Designing an antibody against a Streptomyces transcriptional regulator

The target is a transcriptional regulator from Streptomyces, or possibly one domain of it. The site is a helical face with charged side chains and small glycines, together with neighboring strands and a patch near the N-terminus. The binder is an antibody Fv. All structures and outcomes here are computational predictions, and the estimated effects on binding have not been measured experimentally.

Target sequence: MSTEGHALEVDDVVHQRTRLSILSLLNEVGSAEFTYVRDTLDLTDGNLGRHVEVLTGRGLVTCERRPALGGRTRMWVTITREGRAAFGAEIEALRRLVQRYDAPRG

Starting antibody: VH: QVQLVQSGAEVKKPGASVKVSCKASGYTFTSVALHWVRQAPGQGLEWMGWINPKSGGTNYTQMFQGRVTMTRDTSISTAYMEVSRLRSDDTAVYYCARNNVDTENDNNRYVWGKGTTVTVSS VL: QSALTQPPSASGSPGQSVTISCTGTSSDVLSFGVVSWYQQHPGKAPKLMIYEADKRPSGVPDRFSGSKSGNTASLTVSGLQAEDEADYYCSSFVANARWVFGGGTKLTVL

Predicted structure:
Amino acid sequence: MSTEGHALEVDDVVHQRTRLSILSLLNEVGSAEFTYVRDTLDLTDGNLGRHVEVLTGRGLVTCERRPALGGRTRMWVTITREGRAAFGAEIEALRRLVQRYDAPRG
Amino acid sequence: QVQLVQSGAEVKKPGASVKVSCKASGYTFTSVALHWVRQAPGQGLEWMGWINPKSGGTNYTQMFQGRVTMTRDTSISTAYMEVSRLRSDDTAVYYCARNNVDTENDNNRYVWGKGTTVTVSS
Amino acid sequence: QSALTQPPSASGSPGQSVTISCTGTSSDVLSFGVVSWYQQHPGKAPKLMIYEADKRPSGVPDRFSGSKSGNTASLTVSGLQAEDEADYYCSSFVANARWVFGGGTKLTVL
């Protein structure tokens, strides 16, 4: 099966496997600690940090410190309204691709 | 090849404005944030802010809030940085720099323009 | 103020090793592991030497290495050569979508 000539209209920032997973997780929970996202997606600090930097530069997530027990602070990552919209657009693009192959007649 | 090509040197008087351009090639312009960094003679690197080229959204260092405007024209893959109400201590080399990218080619992770010298003198 | 602190200078003789430190003023400065090191010769744009704390771009000699432990990153230059004499800056991505630079370290090869 060839997909040549059927260009998928997606945002490459969102479509990248790791960033899509980050946005999917955050779309579900809204905000999470950096270490929670790291561990849930089985990433290193550097790898997650890089993807968060890319997402933040596009306004799809924000990062902030929040207080924790013992006077420490923890880094939290939060999906923005733009991030939810971009994730939704990705899902819609993928749904259209899947529908092309699920229905002999629509 | 990834490139950032900046506009030429500028000489300005105090109180004027300067607008520096940065034309990008070799990558998808709207996918990667673009930074502006300056360096006064004999001084270190000073981050000014960045722009999300897809939305046009910006984030500026507090020192430049109210005096700097970063914009872009996606049709020609070009970013702009304008500093208003110039002072003699705005004399510096101004760099554009592309943010970190998701690439298997490590040479293209962070890319810098060659810089634009802006001289503010009476 | 949330900044990266570097020693203003460092020195070593040819063939020796020198380590330049970069310490954040708060724990979140280096928490993302996105520390980079830049080399700058006079009149030139900065050149990336290390990214993601310990990774070296293709074309950068393997005598340049980086590490990070807690809120401190280090650049080590082994086998010093005259061409290594330059300014070195650390940088990091921090909370609130900011990119910060250390004050720079002038490395002198004696």
């Amino acid at each position: 099966m060839s997909t040549e000539g059927h260009a998928l209209e997606v945002d490459d920032v969102v479509h990248q496997r790791t960033r899509l997973s980050i946005l999917s997780l955050l779309n579900e929970v809204g905000s999470a600690e950096f270490t929670y996202v790291r561990d849930t997606l089985d990433l290193t600090d550097g790898n997650l940090g890089r993807h968060v930097e890319v997402l933040t530069g596009r306004g799809l997530v924000t990062c902030e410190r929040r207080p924790a027990l013992g006077g420490r602070t923890r880094m939290w990552v939060t999906i923005t309204r733009e991030g939810r919209a971009a994730f939704g657009a990705e899902i819609e693009a993928l749904r259209r691709l899947v529908q092309r192959y699920d229905a002999p007649r629509g | 090849q990834v490139q950032l090509v900046q506009s030429g040197a500028e000489v300005k008087k105090p109180g004027a404005s300067v607008k520096v351009s940065c034309k990008a090639s070799g990558y998808t312009f709207t996918s990667v944030a673009l930074h502006w960094v300056r360096q006064a003679p004999g001084q270190g690197l000073e981050w000014m802010g960045w722009i999300n080229p897809k939305s046009g959204g910006t984030n500026y260092t507090q020192m430049f809030q109210g005096r700097v405007t970063m914009t872009r024209d996606t049709s020609i893959s070009t970013a702009y940085m304008e500093v208003s109400r110039l002072r003699s201590d705005d004399t510096a080399v101004y760099y554009c720099a592309r943010n970190n990218v998701d690439t298997e080619n490590d040479n293209n992770r962070y890319v810098w323009g060659k810089g634009t010298t802006v001289t503010v003198s009476s | 103020q949330s900044a990266l602190t570097q020693p203003p200078s460092a020195s070593g003789s040819p063939g020796q090793s020198v380590t330049i430190s970069c310490t954040g003023t708060s724990s979140d400065v280096l928490s993302f592991g996105v520390v980079s090191w830049y080399q700058q010769h006079p009149g030139k744009a900065p050149k990336l030497m290390i990214y993601e704390a310990d990774k070296r771009p293709s074309g950068v000699p393997d005598r340049f290495s980086g590490s990070k432990s807690g809120n401190t990153a280090s650049l080590t230059v082994s086998g010093l050569q005259a061409e290594d004499e330059a300014d070195y800056y650390c940088s990091s991505f921090v909370a609130n979508a900011r990119w910060v630079f250390g004050g720079g370290t002038k490395l002198t090869v004696l």

Antibody residues carry H: for the heavy chain or L: for the light chain, while target residues have no prefix. Numbering runs sequentially along each chain and follows no antibody scheme. Each round makes one mutation in the baseline, the best design up to that point.

What does L:S31D do in CDR-L1, where the serine only grazes F34 and M75? It scores above the starting design and becomes the baseline. The aspartate lies against R65 and forms a salt bridge with it, joining L:D28, which adds a backbone hydrogen bond to the same arginine. The gain probably comes from turning a nearly idle position into a charge partner.

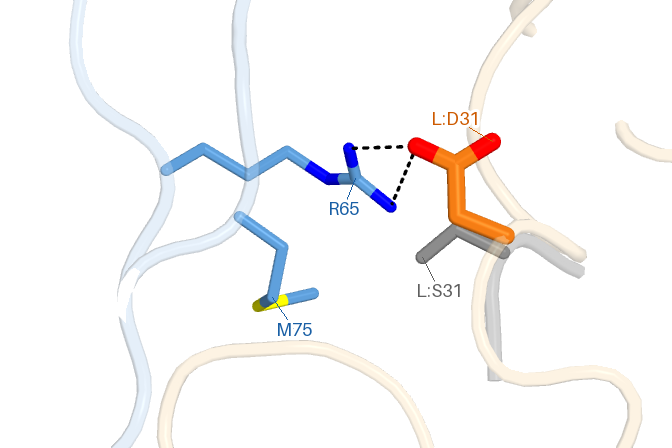
L:S31D near R65 and M75, with the old side chain in gray, the new one in orange and target residues in blue. Only one of the repeated predictions is pictured each time, with dashes for its possible hydrogen bonds; the text follows the consensus of the predictions, so the two can differ.

How does L:E52Y fare in CDR-L2, replacing a glutamate that touches G46 and makes a salt bridge with R50? The result is about level with the baseline, which stays. The tyrosine still packs against R50, but without the charge pairing. A ring against an arginine may be a fair substitute, although several heavy-chain contacts also change and blur the comparison.

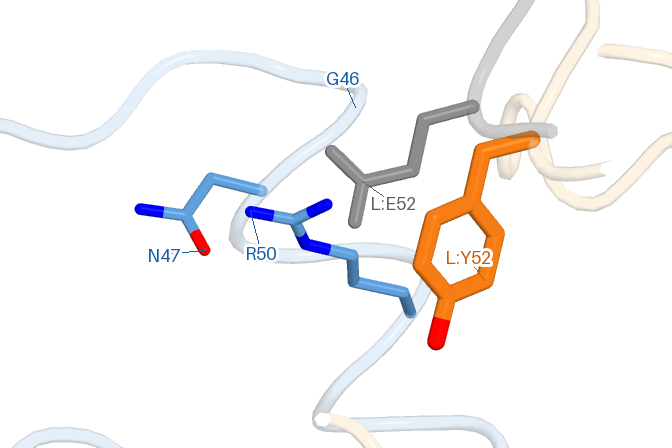
L:E52Y with G46, N47 and R50.

In CDR-H3, an asparagine rests against R50, so what comes of H:N100D? The score hardly moves, and the asparagine is kept. The aspartate only brushes R50 and V54 and forms no salt bridge. Placing an acid near an arginine seems to achieve little unless the two actually pair.

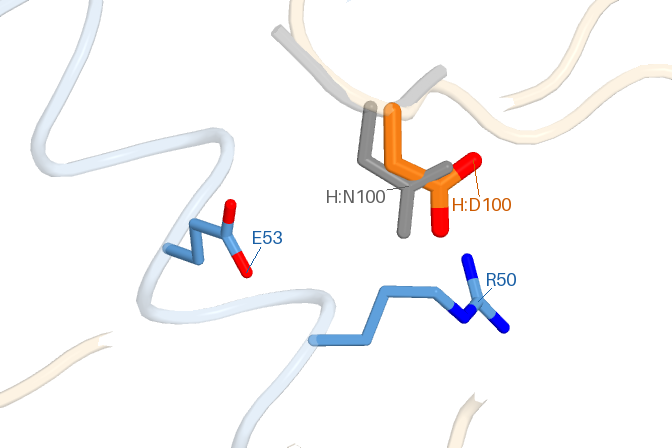
H:N100D beside R50 and E53.

What happens when L:F93A trims a CDR-L3 ring that contacts V52, E53, T56 and C63? This design scores about the same as the baseline and is not adopted. The alanine reaches only E53, while L:F32 gains a backbone hydrogen bond with G46 and L:N96 packs against C63. These adjustments may offset the lost ring, a reminder that a well-connected residue can be replaceable.

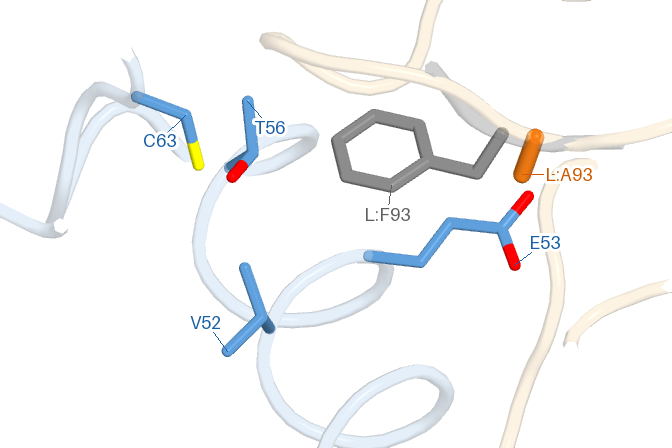
L:F93A with V52, E53, T56 and C63.

What about L:V34F, at a CDR-L1 valine that sits against G49? It scores far below the baseline and is dropped. The phenylalanine still touches G49 but finds no new partner, and contacts elsewhere are lost, including L:F32 with C63 and H:W50 with T56. A glycine lets the binder come close to the helix, and a bulky ring here probably disturbs that approach.

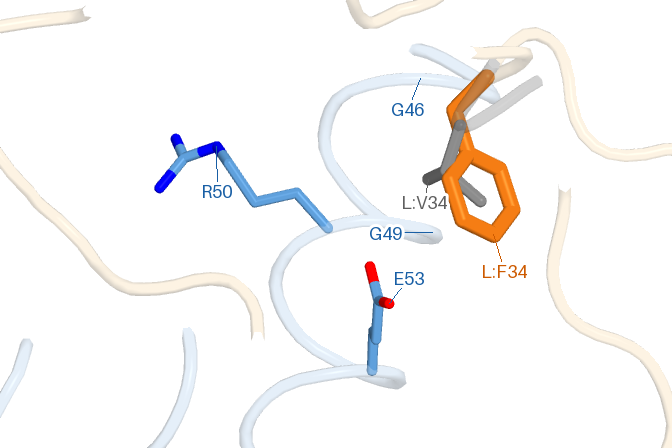
L:V34F facing G46, G49, R50 and E53.

How does the design respond to H:R109Y, which replaces a CDR-H3 arginine lying close to the similarly charged R50? The mutant scores above the baseline and takes its place, carrying L:S31D along. The tyrosine packs against R50, and the backbone of H:V101 gains a hydrogen bond to R19, though H:D102 loses its salt bridge there. Relief of repulsion may contribute, along with the particular fit of tyrosine, a ring with a polar tip, against the arginine.

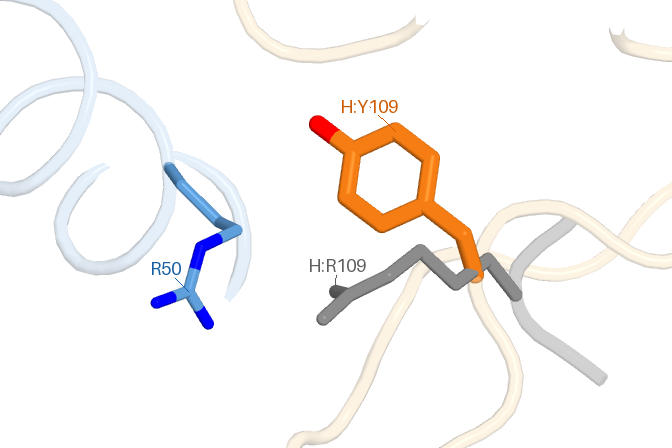
H:R109Y next to R50.

Does H:N105K matter, at a CDR-H3 asparagine with no lasting target contact? The two designs score alike, so the baseline stands. The lysine finds no steady partner either, which likely explains why the added charge makes little difference.

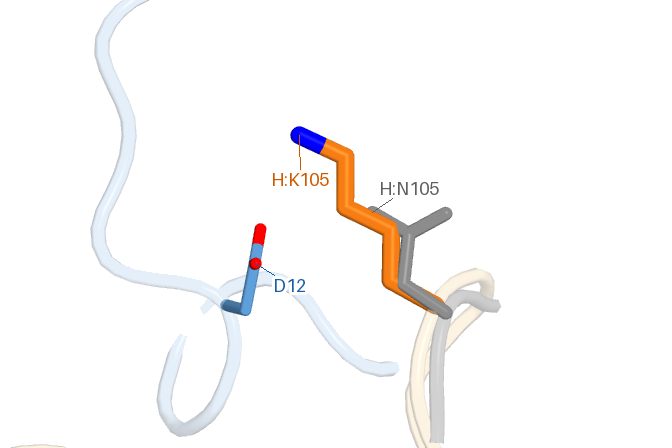
H:N105K and the target's D12.

What is the effect of H:N99H, where the CDR-H3 asparagine packs against E53? The score falls far below the baseline, and the mutation is discarded. Histidine keeps touching E53, but H:Y110 no longer packs against that glutamate and L:W99 loses its hydrogen bond to it. The larger side chain may crowd a spot where both antibody chains meet the same target residue.

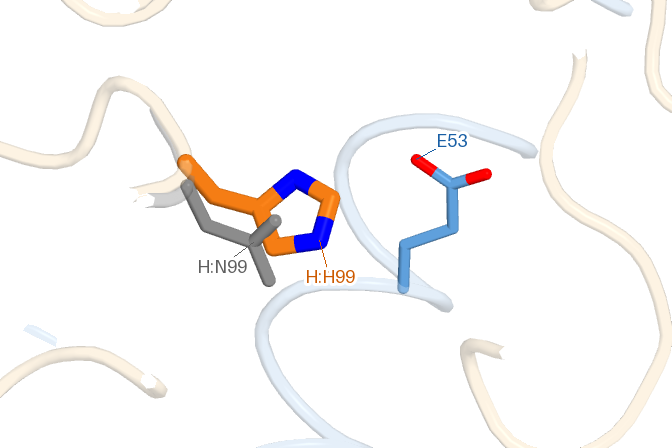
H:N99H at E53.

Where does H:K54E lead, reversing the charge of a CDR-H2 lysine that lies against the positive R58? It lands far below the baseline, and the lysine stays. The glutamate does form a salt bridge with R58, but the binding pose shifts, and contacts of H:Y110, L:F32 and L:V34 are lost. One possible cause is the nearby acidic D11, which pairs with the lysine in some of the models and would repel a glutamate.

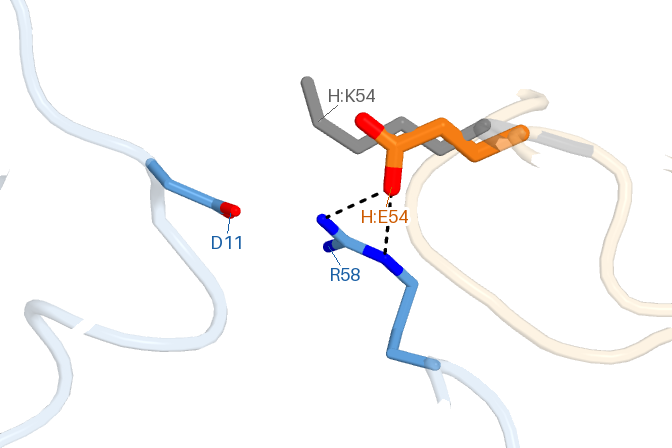
H:K54E with D11 and R58.

And H:Y109D, which puts an acid in place of the tyrosine packed against R50? This one scores below the baseline and is set aside. The aspartate makes no steady contact with the target, and the hydrogen bonds from H:V101 to R19 and from H:Y110 to E53 disappear. Its charge suits R50 in principle, but it is probably too short to do the tyrosine's job.

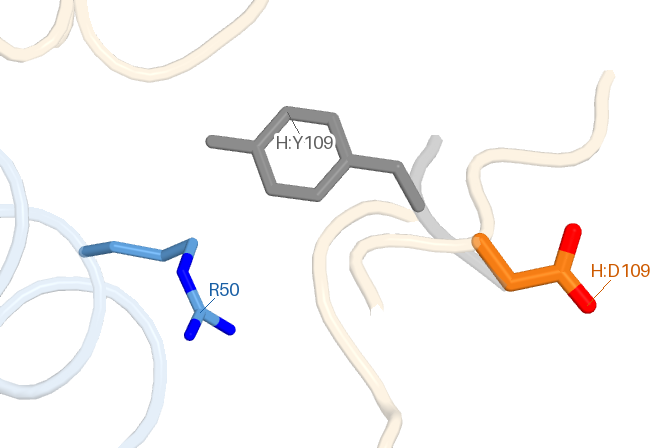
H:Y109D and R50.

What follows from L:D31Q, at the aspartate that forms a salt bridge with R65? The design scores below the baseline, so the aspartate remains. Glutamine makes a hydrogen bond to the backbone of M75 and gives up the salt bridge. With both serine and glutamine trailing aspartate, the negative charge looks like the useful feature here.

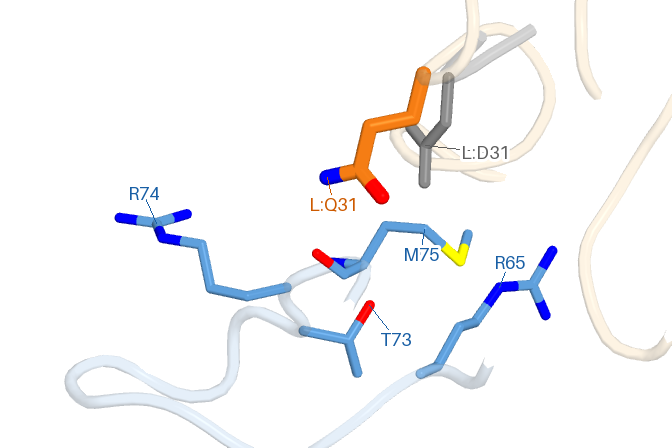
L:D31Q among R65, T73, R74 and M75.

How does H:D102E compare, lengthening a CDR-H3 acid that packs against R50 and pairs with its charge? It roughly ties with the baseline, which is retained. The glutamate keeps the salt bridge to R50, and its backbone makes a hydrogen bond to R19. The position appears to accept either length of acid.

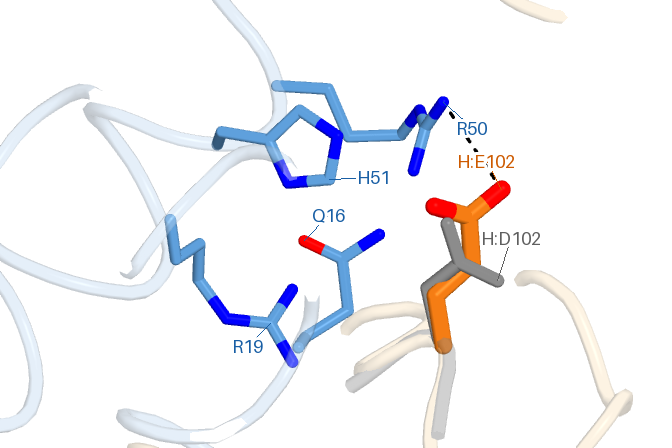
H:D102E with Q16, R19, R50 and H51.

What does H:A33S change in CDR-H1, where the alanine lies against G57? The score is essentially unchanged, and the mutation is not carried forward. Serine touches G57 just as alanine does. It seems small enough to fit against the glycine, but its hydroxyl gains no hydrogen bond to the target.

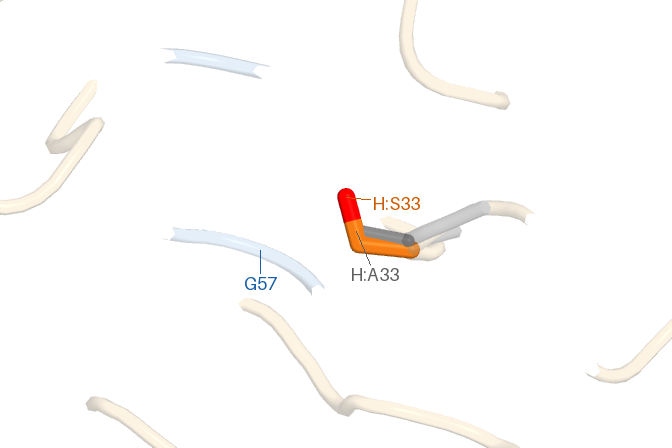
H:A33S against G57.

How does H:D102N perform, swapping the aspartate paired with R50 for its neutral amide? It scores below the baseline and is not kept. The asparagine makes only glancing contact with Q16, R19 and R50, so the salt bridge is gone, as is the neighboring hydrogen bond from H:V101 to R19. Since glutamate holds its own here while the similarly shaped asparagine does not, charge probably matters more than exact shape.

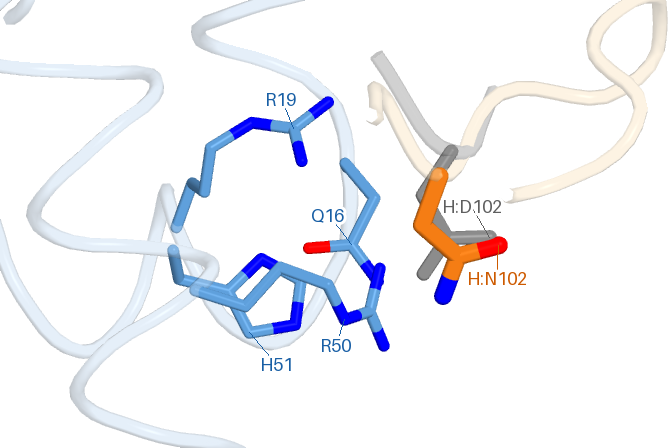
H:D102N with Q16, R19, R50 and H51.

What about H:Y109F, which takes the hydroxyl off the ring resting on R50? The design scores far below the baseline, and the tyrosine stays. The modeling gives no reliable pose for the complex, so there are no new contacts to interpret. An uncharged ring alone appears insufficient, which points to the hydroxyl, but the baseline shows no hydrogen bond from it to the target and the size of the drop is unexplained.

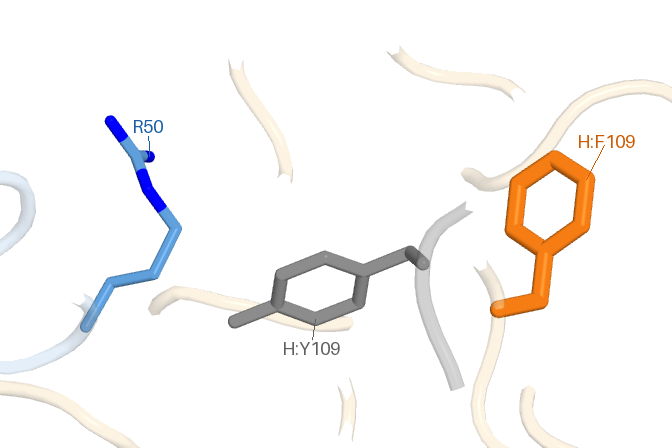
H:Y109F and R50.

What happens with L:F32Y, adding a hydroxyl to the CDR-L1 ring that touches F34, G49, C63 and M75? It comes in below the baseline and is left behind. The tyrosine keeps F34 and M75 but loses G49 and C63, and L:W99 loses its hydrogen bond to E53. This largely nonpolar patch may have no good place for a hydroxyl, forcing the ring to sit differently.

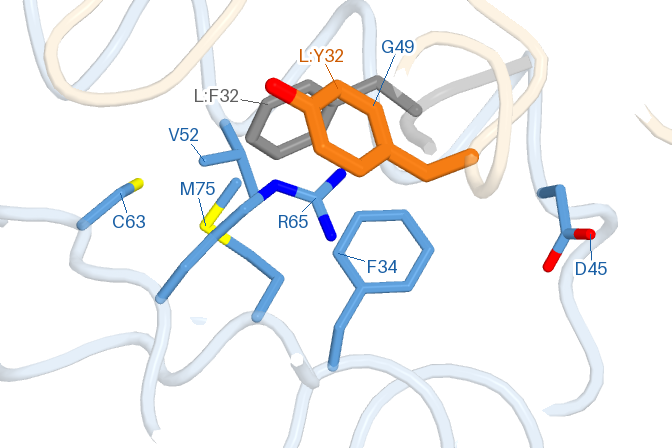
L:F32Y among F34, D45, G49, V52, C63, R65 and M75.

How does H:Y110I turn out, replacing a CDR-H3 tyrosine that both packs against E53 and hydrogen bonds to it? The mutant scores below the baseline, which holds. Isoleucine has no lasting target contact, and L:F32 and L:F93 both come away from G49. A shorter, nonpolar side chain probably lacks both the reach and the hydrogen-bond donor that suit E53.

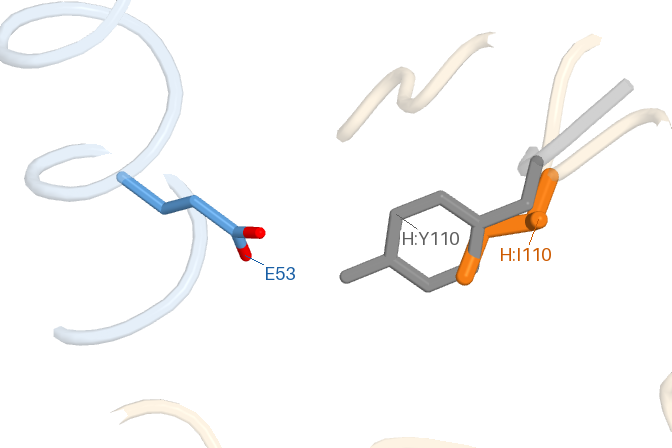
H:Y110I beside E53.

What does H:K54D do, putting a short acid where the lysine lies against R58? It scores below the baseline, though by less than the glutamate version, and is not adopted. The aspartate forms a salt bridge with R58, and nothing else in the contacts accounts for the decline. Both acids pair with the arginine and still trail lysine, perhaps because of D11 or because the lysine's packing against R58 is lost.

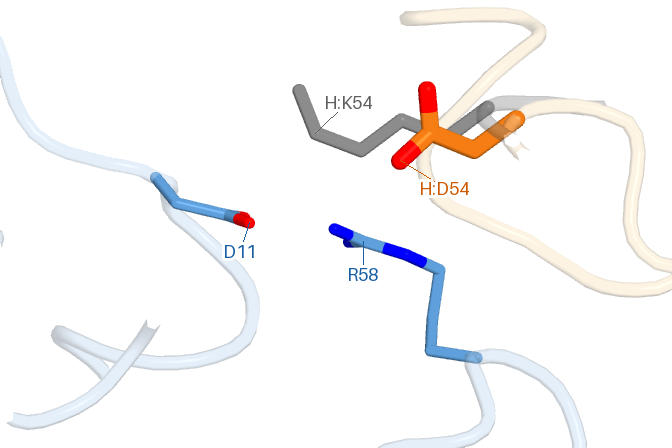
H:K54D with D11 and R58.

The best design overall is the starting antibody with L:S31D and H:R109Y. It scores far above the start, and its interface is predicted with confidence.

Final antibody: VH: QVQLVQSGAEVKKPGASVKVSCKASGYTFTSVALHWVRQAPGQGLEWMGWINPKSGGTNYTQMFQGRVTMTRDTSISTAYMEVSRLRSDDTAVYYCARNNVDTENDNNYYVWGKGTTVTVSS VL: QSALTQPPSASGSPGQSVTISCTGTSSDVLDFGVVSWYQQHPGKAPKLMIYEADKRPSGVPDRFSGSKSGNTASLTVSGLQAEDEADYYCSSFVANARWVFGGGTKLTVL

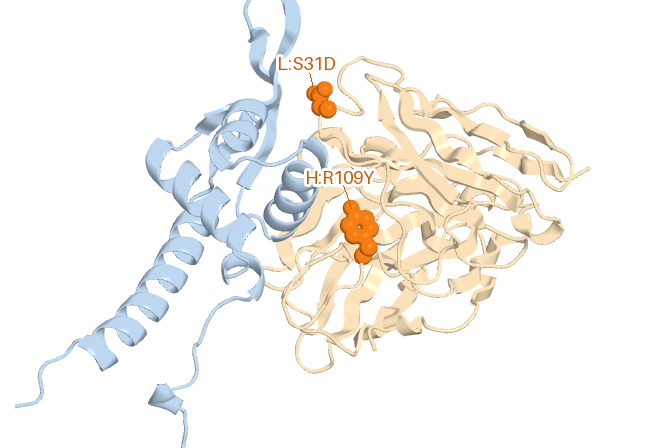
The whole final complex, with the target in pale blue, the antibody in pale orange and the side chains of L:D31 and H:Y109 as orange spheres.

The predictions favor a binder that engages R65, R50 and E53, each in its own way. R65 is met by acids in CDR-L1, with L:D31 joining L:D28. R50 is best served by an acid at H:102, either aspartate or glutamate, and by tyrosine at H:109, where arginine, aspartate and phenylalanine all do less well. It also pairs with L:E52, although tyrosine is tolerated there. E53 suits the hydrogen-bond donors H:Y110 and L:W99, with a compact asparagine beside them at H:99.

Around these polar contacts, the models prefer a close fit. Phenylalanine at L:32 covers the patch formed by F34, G49, C63 and M75, while modest side chains face the helix glycines: valine at L:34, and alanine or serine at H:33. There appears to be more freedom at L:93, H:100 and H:105.

The changes to avoid, as far as predicted binding goes, are added bulk at L:34 or H:99, a hydroxyl on the L:32 ring, loss of either tyrosine at H:109 and H:110, and neutral replacements for the acids at L:31 and H:102. Acids at H:54 are also disfavored despite their salt bridge with R58, so a new charge pair has to be judged together with its surroundings.